The nanobody covers a patch built around a β-strand of its target, a threonyl-tRNA synthetase editing domain-containing protein from candidate division MSBL1. The strand offers backbone for hydrogen bonding amid aromatic and charged side chains, and a nearby helix and loops complete the surface. Every effect described here rests on a computed assessment of a predicted complex, so neither structures nor outcomes are measured.

Target sequence: MKLLFNHVSKFKYRATEKTKIGKGIGEDEKSGETEEALLIKICSESGDDDSTIERALEEIEDVSDQIGVEIFVLFPWAHLSQDLASPETAEEMMEELKNRLESEGFEVLKAPFGWYKEWELESKGHPISVLSRAV

Starting nanobody: QVQLVESGGGLVQAGGSLRLSCAASGSDLTSLEAGWYRQAPGKQRELVATILITGITNYADSVKGRFTISRDNAKNTVYLQMNSLKPEDTAVYYCRHDIFEGNREKNYWGQGTQVTVSS

Computed backbone of the complex, before any changes:
């Protein structure tokens, strides 16, 4: 699994059109918006499993502690790797990360898997603050 | 203020070639990722190819070996060279650019350009 962290002052998305692998989503999932958050672009890879989820949670919580932000945006981003998990595994991994973070009391916005999206962010005023992790 | 200008579509015979172009216009902008997507009548929009600012590419299986994505970073322009065209390639082709400008990052979609491949 590849993770790309971005500390944002604002993030918003709107799901526009379902892809071939996308499923129907509720109206509350079709758009989302946050102020200050940790945006996490997530790429699931072949061989990802429960131990990958544990390592990903460790990295997410470590970065969260360093920057002092407890609001997360989970955003599917298949372009970080050439060794992709199946669409079904990628969707399951995204949902599991969301459920695990919420169970710890964090606020999580998950962008829908399998949908084209319009999106916009404002980065905090650091150099391209791209922390990348491979777990 | 960012505008995407798509060009290069049209009518072509099966086995022919077309080159699509999509320029992101604006001052002091950088295209990070760009790509081409297509939508045939009555079908869902699908990925064709993507290219990172680094030159790393990705292709849909249906176009591998026939289509080539490339970019000119100085012009914020993405290209799609389409060779060995088939009737199944008939679609509206959309470009996408992920644009970085100041502290803002946003994705933009083109208006679409029609490609029609006759048998």
């Amino acid at each position: 699994m590849k993770l790309l962290f971005n500390h944002v002052s604002k993030f918003k998305y709107r799901a526009t059109e379902k892809t071939k692998i996308g499923k129907g989503i509720g109206e509350d999932e079709k758009s989302g918006e946050t102020e200050e958050a940790l945006l996490i672009k997530i790429c699931s890879e072949s061989g990802d499993d429960d131990s990958t989820i544990e390592r990903a949670l460790e990295e997410i919580e470590d970065v969260s502690d360093q920057i002092g932000v407890e609001i997360f945006v989970l955003f599917p981003w298949a372009h970080l790797s050439q060794d992709l998990a199946s669409p079904e595994t990628a969707e399951e991994m995204m949902e599991e990360l969301k459920n695990r973070l919420e169970s710890e009391g964090f606020e999580v916005l998950k962008a829908p898997f399998g949908w084209y999206k319009e999106w916009e962010l404002e980065s905090k005023g650091h150099p391209i603050s791209v922390l990348s992790r491979a777990v | 203020q960012v505008q995407l200008v798509e060009s290069g579509g049209g009518l072509v015979q099966a086995g022919g070639s077309l080159r699509l172009s999509c320029a992101a216009s604006g001052s002091d902008l950088t295209s990070l990722e760009a790509g081409w997507y297509r939508q045939a009548p009555g079908k869902q929009r699908e990925l064709v190819a993507t290219i990172l600012i680094t030159g790393i590419t990705n292709y849909a299986d249906s176009v591998k070996g026939r289509f080539t994505i490339s970019r000119d970073n100085a012009k914020n322009t993405v290209y799609l060279q389409m060779n060995s065209l088939k009737p199944e390639d008939t679609a509206v082709y959309y470009c996408r650019h992920d644009i970085f400008e100041g502290n803002r990052e946003k994705n933009y979609w083109g208006q679409g350009t029609q490609v029609t491949v006759s048998s």

Numbering runs sequentially along each chain, without an antibody scheme. At the start, the binder's CDR3 loop pairs with the target strand from Trp119 to Ser123, CDR1 meets target His79, CDR2 reaches target Gln82, and the framework rests against target Tyr116. Each design is made from the template, meaning the best design so far, and all mutations are in the binder.

Q: What does Thr50Ile + Arg104Gln + Glu105Met + Asn107Thr do?

A: It ranks far worse than the template. Binder Arg104 and Glu105 originally form salt bridges with target Glu120 and Lys41, binder Asn107 bonds to the strand's backbone, and position 50 has no steady partner. Removing both charge pairs is a plausible cause, but the mutant cannot be placed reliably and no single mutation can be blamed.

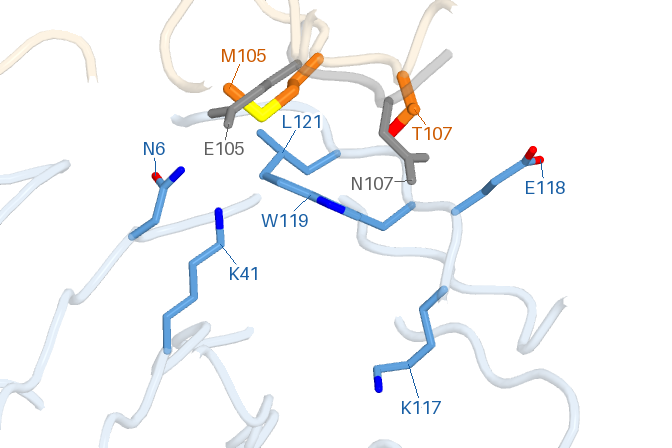
Glu105Met + Asn107Thr, with old side chains gray, new ones orange, and target residues including Lys41 and Trp119 blue. The close-ups each come from a single predicted structure, whose polar contacts are dashed; some don't hold up in repeat predictions, and the text doesn't count them.

Q: How does Arg104Leu fare?

A: It is predicted to be deleterious. Leucine still lies against target Glu120 but cannot form arginine's salt bridge, and a backbone hydrogen bond from binder Arg45 to target Glu17 also disappears. Packing alone seems an incomplete substitute for a positive charge here.

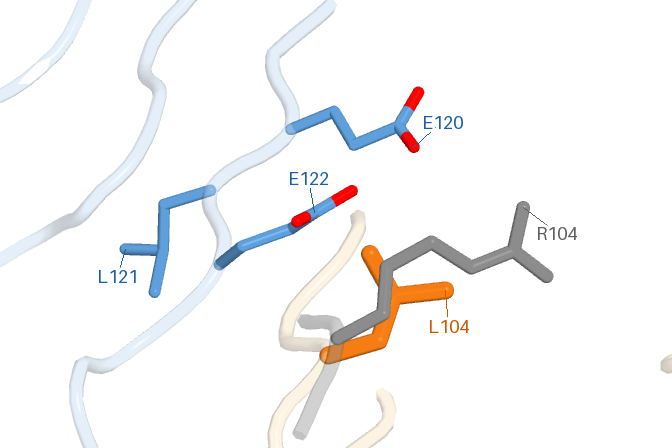
Arg104Leu beside target Glu120, Leu121 and Glu122.

Q: What happens with Glu105Pro?

A: The design comes out far behind in the prediction, with no dependable binding geometry. The glutamate pairs with target Lys41, touches target Trp119 and Leu121, and bonds to the latter backbone to backbone. Proline lacks both the charge and a backbone NH, so it probably disrupts the salt bridge and strand pairing together.

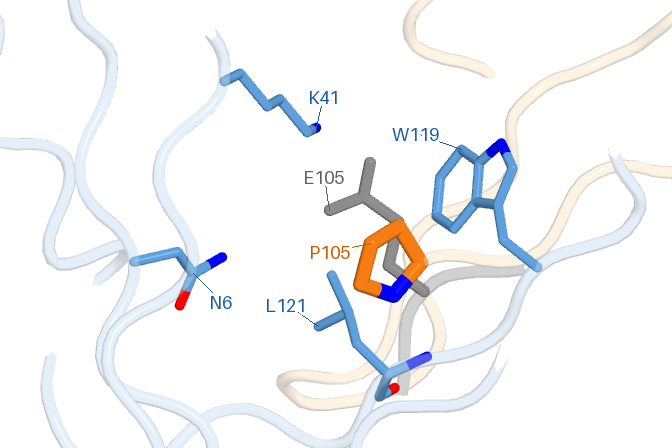
Glu105Pro laid onto the template's pose, near target Lys41, Trp119 and Leu121.

Q: What is the effect of Arg96Tyr?

A: It is expected to hurt. Tyrosine gains a hydrogen bond to target His79, which arginine only grazes, but binder Trp109 loses its contact with target Tyr116. The new bond may be worth less than that aromatic packing.

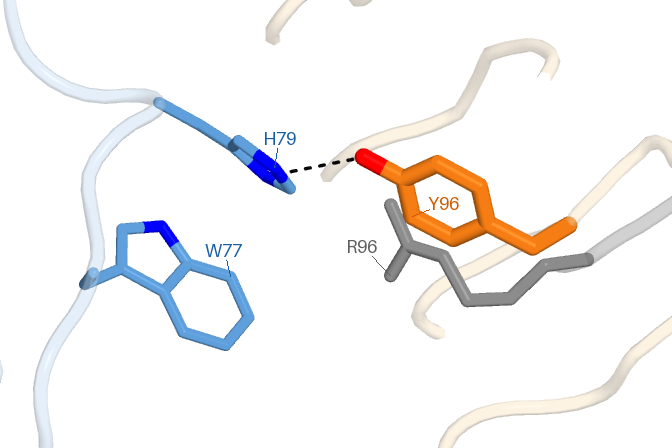
Arg96Tyr beside target Trp77 and His79.

Q: Where does Leu32Ile rank?

A: It ranks about level with the template and is not kept. Neither side chain at this CDR1 position makes lasting contact with the target.

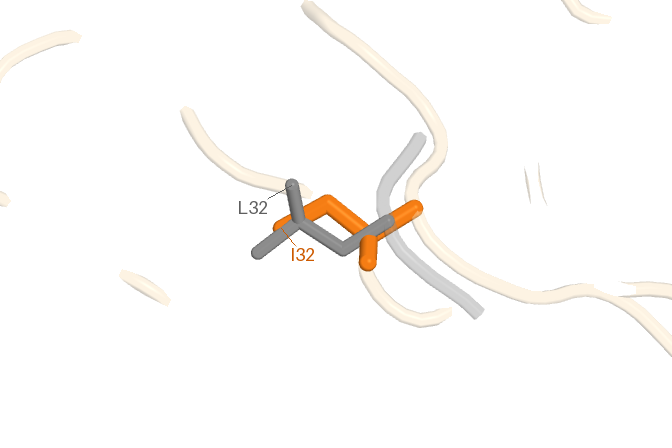
Leu32Ile, with no target residue close enough to draw.

Q: What about Glu101Gln?

A: This mutation is predicted to be neutral, and the template stays. Although it sits in CDR3, neither residue engages the target steadily, so there is apparently no charge pair to lose.

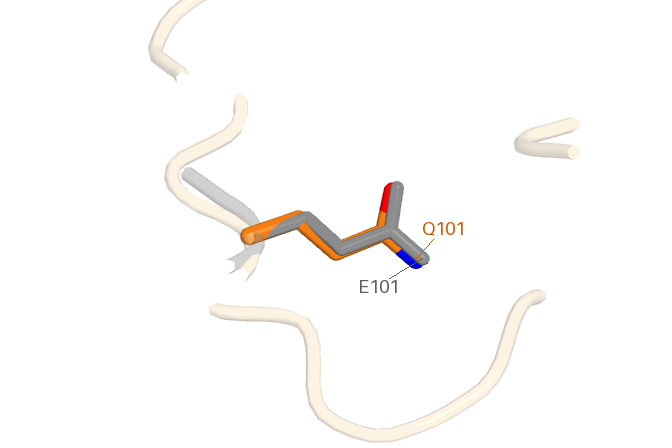
Glu101Gln, with no target residue in drawing range.

Q: What does Arg104Gln do alone?

A: It is predicted to be severely damaging. The bridge to target Glu120 is no longer possible, and the binder's placement becomes uncertain. Leucine also lacks the charge yet costs less, perhaps because it better mimics the packing of arginine's hydrocarbon stem.

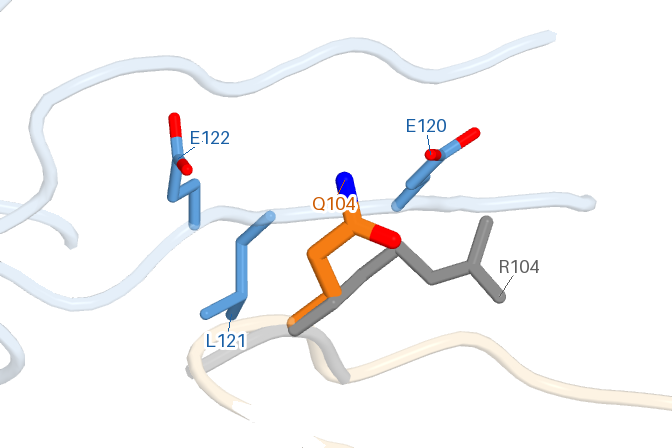
Arg104Gln near target Glu120, Leu121 and Glu122.

Q: How does Leu29Ile + Ile56Leu + Thr57Ile + Asn103Arg compare?

A: It ranks better, and all four mutations enter the template. In CDR2, Leu56 nestles against target Leu80 and Gln82, whereas isoleucine only brushed the latter. Binder Thr50 also gains contact with target His79. Positions 57 and 103 keep their backbone bonds to target Gln82 and Ser123, though asparagine's additional bond to Ser123 goes, and position 29 still has no steady partner. Closer CDR2 packing could explain the gain, but no mutation is tested alone.

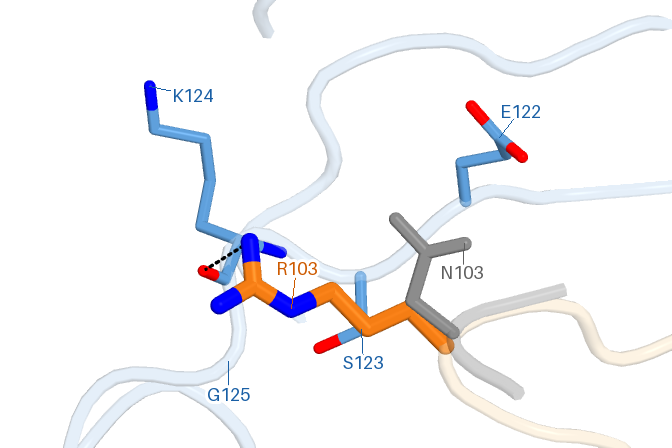
Asn103Arg alongside target Glu122, Ser123, Lys124 and Gly125.

Q: What does Leu32Ile do in this template?

A: It is again predicted to be neutral and is left out. Position 32 still has no regular target contact. Binder Arg103 picks up contact with target Gly125, without evident benefit.

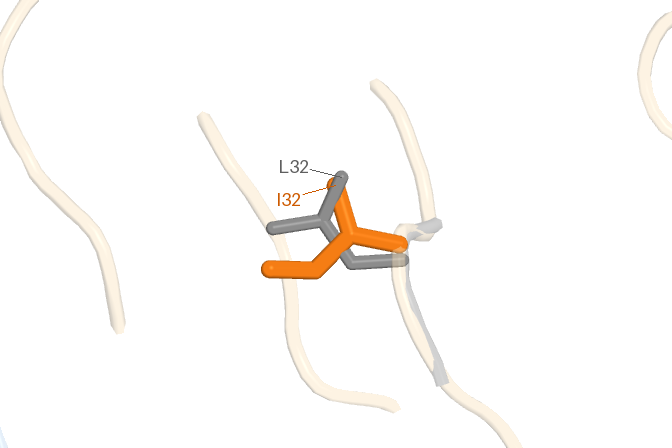
Leu32Ile, with no target residue near enough to show.

Q: What follows from Thr50Ser + Ile57His + Arg103Asp + Lys106Met?

A: The design ranks far worse and has no reliable docked position. In the template, these residues contact target His79, Gln82, Ser123 and Glu120, respectively. Removing two positive charges and adding a negative one may suit the glutamate-rich strand poorly, although the CDR2 mutations could also contribute.

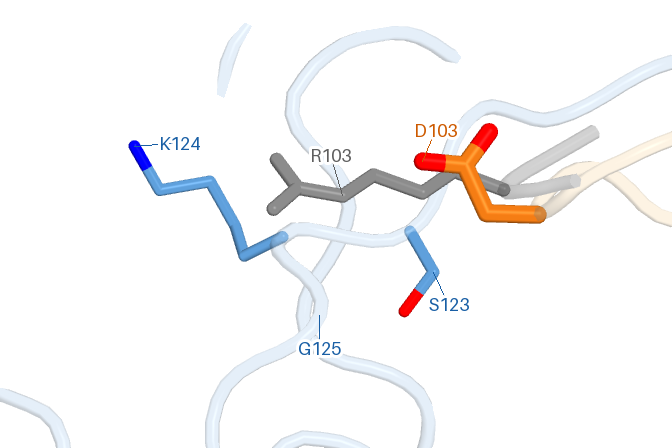
Arg103Asp laid onto the template's pose, near target Ser123, Lys124 and Gly125.

Q: How does Phe100Leu fare?

A: It is predicted to be beneficial and joins the template. Neither residue touches the target consistently, but binder Arg103 now settles against target Lys124 and Gly125. The smaller side chain may let CDR3 sit differently, though direct contacts do not explain the gain.

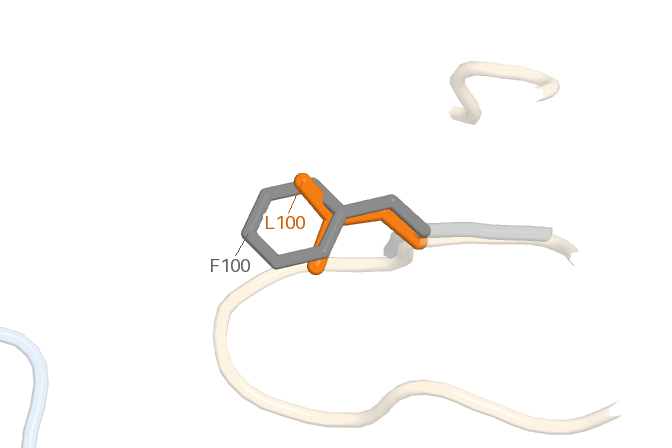
Phe100Leu, with no target residue close enough to draw.

Q: What about Glu33Asp + Ile57Val + Arg104Ala + Asn107Asp?

A: This set is expected to hurt greatly, and the modelled complex is uncertain. It shortens binder Glu33, which hydrogen-bonds to target Trp77 and His79, removes the bridge to target Glu120, and puts an acid where asparagine meets target Glu118. Any of these could matter, while valine could in principle keep position 57's backbone bond.

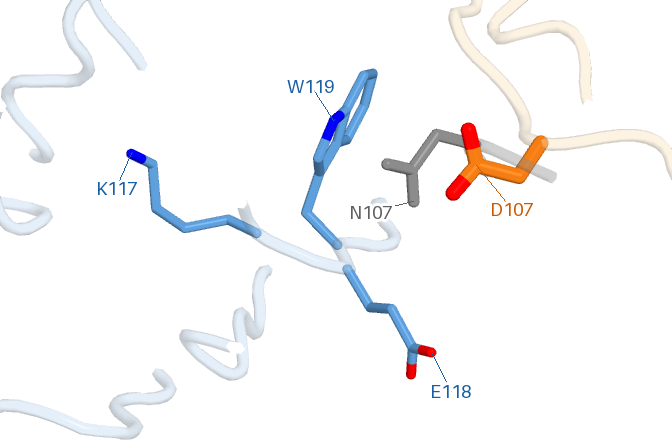
Asn107Asp beside target Lys117, Glu118 and Trp119.

Q: What is the result of Asn107Gln?

A: It comes out far behind in the prediction. Glutamine retains backbone pairing and packing with target Trp119, but loses asparagine's side-chain bonds to the backbone of target Lys117 and Trp119, along with contact with target Glu118. Elsewhere, contacts with target Trp77, His79 and Gly125 are lost. One extra methylene seems enough to disturb the fit.

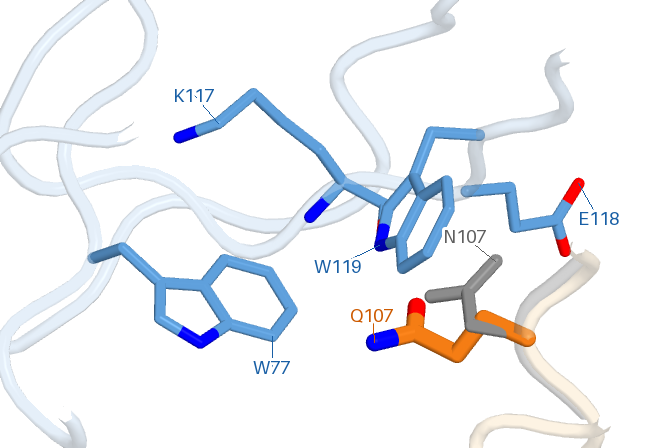
Asn107Gln among target Trp77, Lys117, Glu118 and Trp119.

Q: Where does Thr50Gln + Arg103His + Lys106Ile + Asn107Tyr land?

A: It ranks far worse, with no trustworthy arrangement of the chains. The replaced residues touch target His79, the Ser123 to Gly125 stretch, Glu120 and Trp119. Tyrosine may be too bulky at position 107, but the four effects cannot be separated.

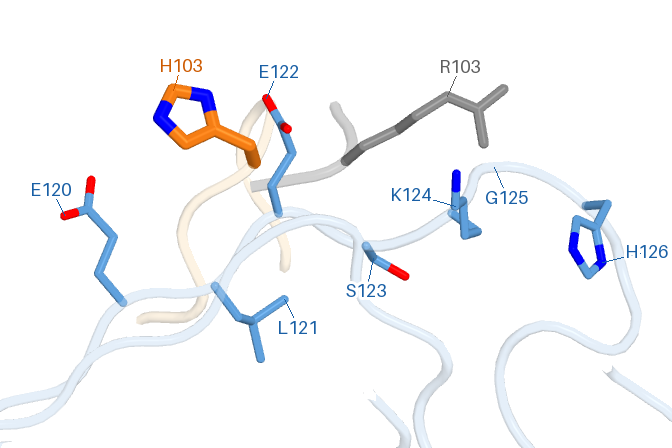
Arg103His along target residues Glu120 to His126.

Q: What does Glu33Gln + Leu56Ile + Glu105Asp + Asn107Arg do?

A: The combination is predicted to be highly deleterious, leaving its contacts uncertain. Aspartate may fall short of target Lys41, and arginine may crowd the strand. Positions 33 and 56, which meet target His79 and Leu80 in the template, change too, so the cause remains open.

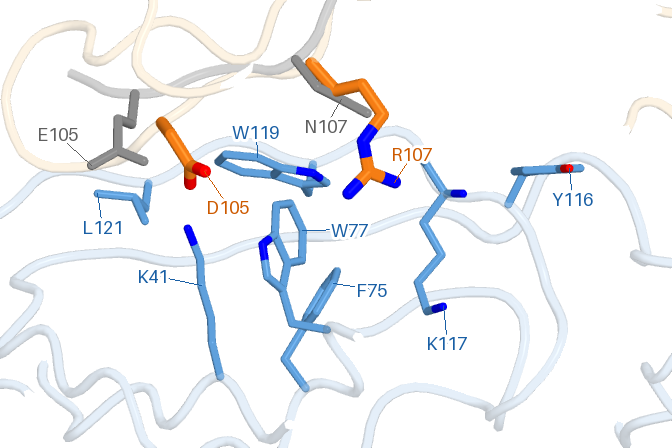
Glu105Asp + Asn107Arg laid onto the template's pose, near target Lys41, Trp77 and Trp119.

Q: And Asn107Arg by itself?

A: It too ranks far worse, and the binder cannot be confidently positioned. Asparagine fits closely against target Lys117 to Trp119. As with glutamine, the longer side chain probably has too little room.

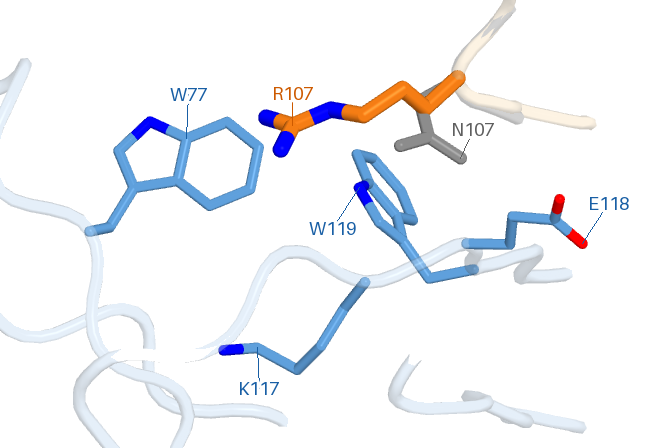
Asn107Arg near target Trp77, Lys117, Glu118 and Trp119.

Q: What happens with Asn107Ile?

A: It is predicted to be tolerated, ranking about the same, and is not adopted. Isoleucine loses the side-chain hydrogen bonds but keeps the backbone pairing and lies against both target Glu118 and Trp119. Binder Leu47 replaces Arg45 on target Tyr116, and binder Leu52 meets target Trp77 as binder Glu33 loses its bond there. Compact shape may matter more than polarity at position 107, or these shifts may compensate.

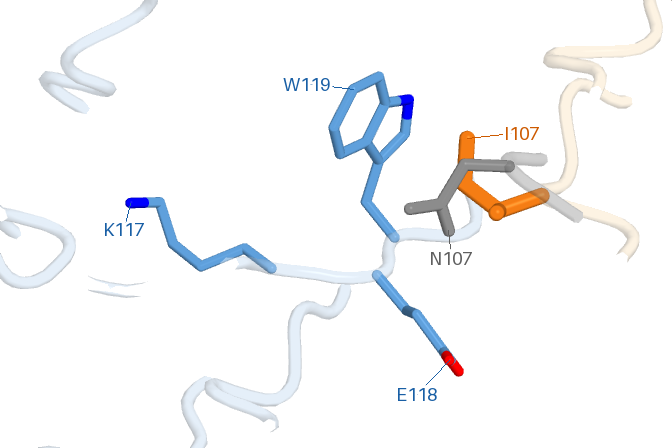
Asn107Ile beside target Lys117, Glu118 and Trp119.

Q: How does Arg103Leu compare?

A: It comes out level in the prediction, so the template stands. Leucine keeps the backbone bond with target Ser123 but gives up contacts with target Lys124 and Gly125, and binder Asn58 loses its packing against target Gln82. Those contacts appear dispensable.

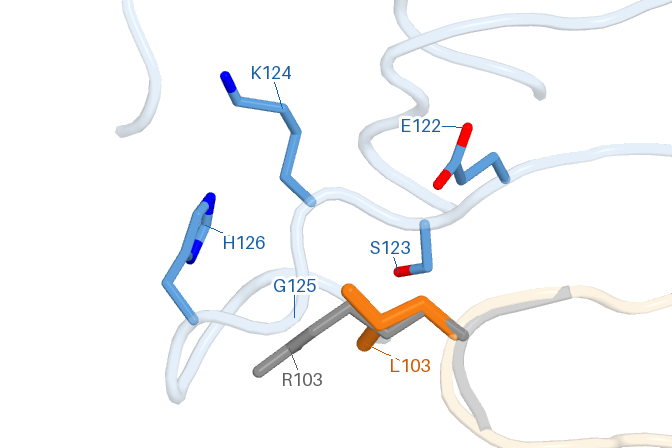
Arg103Leu alongside target Glu122 to His126.

The best design carries Leu29Ile + Ile56Leu + Thr57Ile + Phe100Leu + Asn103Arg. It ranks far better than the start, and its interface is predicted with moderate confidence.

Final nanobody: QVQLVESGGGLVQAGGSLRLSCAASGSDITSLEAGWYRQAPGKQRELVATILITGLINYADSVKGRFTISRDNAKNTVYLQMNSLKPEDTAVYYCRHDILEGRREKNYWGQGTQVTVSS

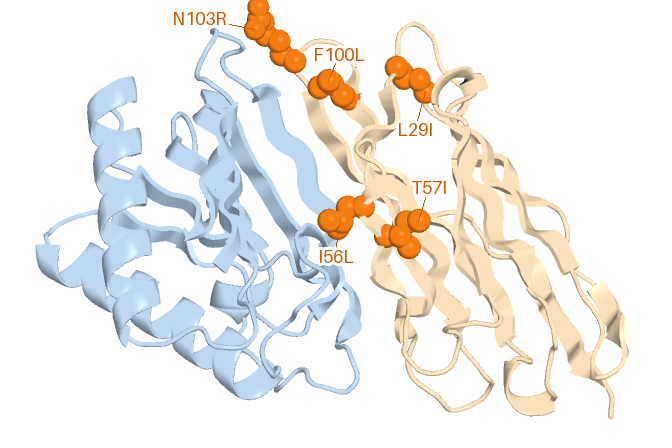
The final complex, with the target pale blue, the binder pale orange and side chains that differ from the start as orange spheres.

Against this target, the predictions favor a CDR3 whose positions 103, 105 and 107 pair with the backbone of target Ser123, Leu121 and Trp119. They favor arginine at 104 for target Glu120, glutamate at 105 for target Lys41, and a compact asparagine or isoleucine at 107, while 103 accepts arginine or leucine.

Around that core, the preferred design holds Glu33 against target Trp77 and His79, and framework Tyr37 and Trp109 against target Tyr116. Leucine is favored over phenylalanine at 100, and leucine at 56 adds packing, though its benefit is seen only within a group of mutations. The predictions argue against neutralizing 104, putting proline at 105, lengthening 107 or placing tyrosine at 96.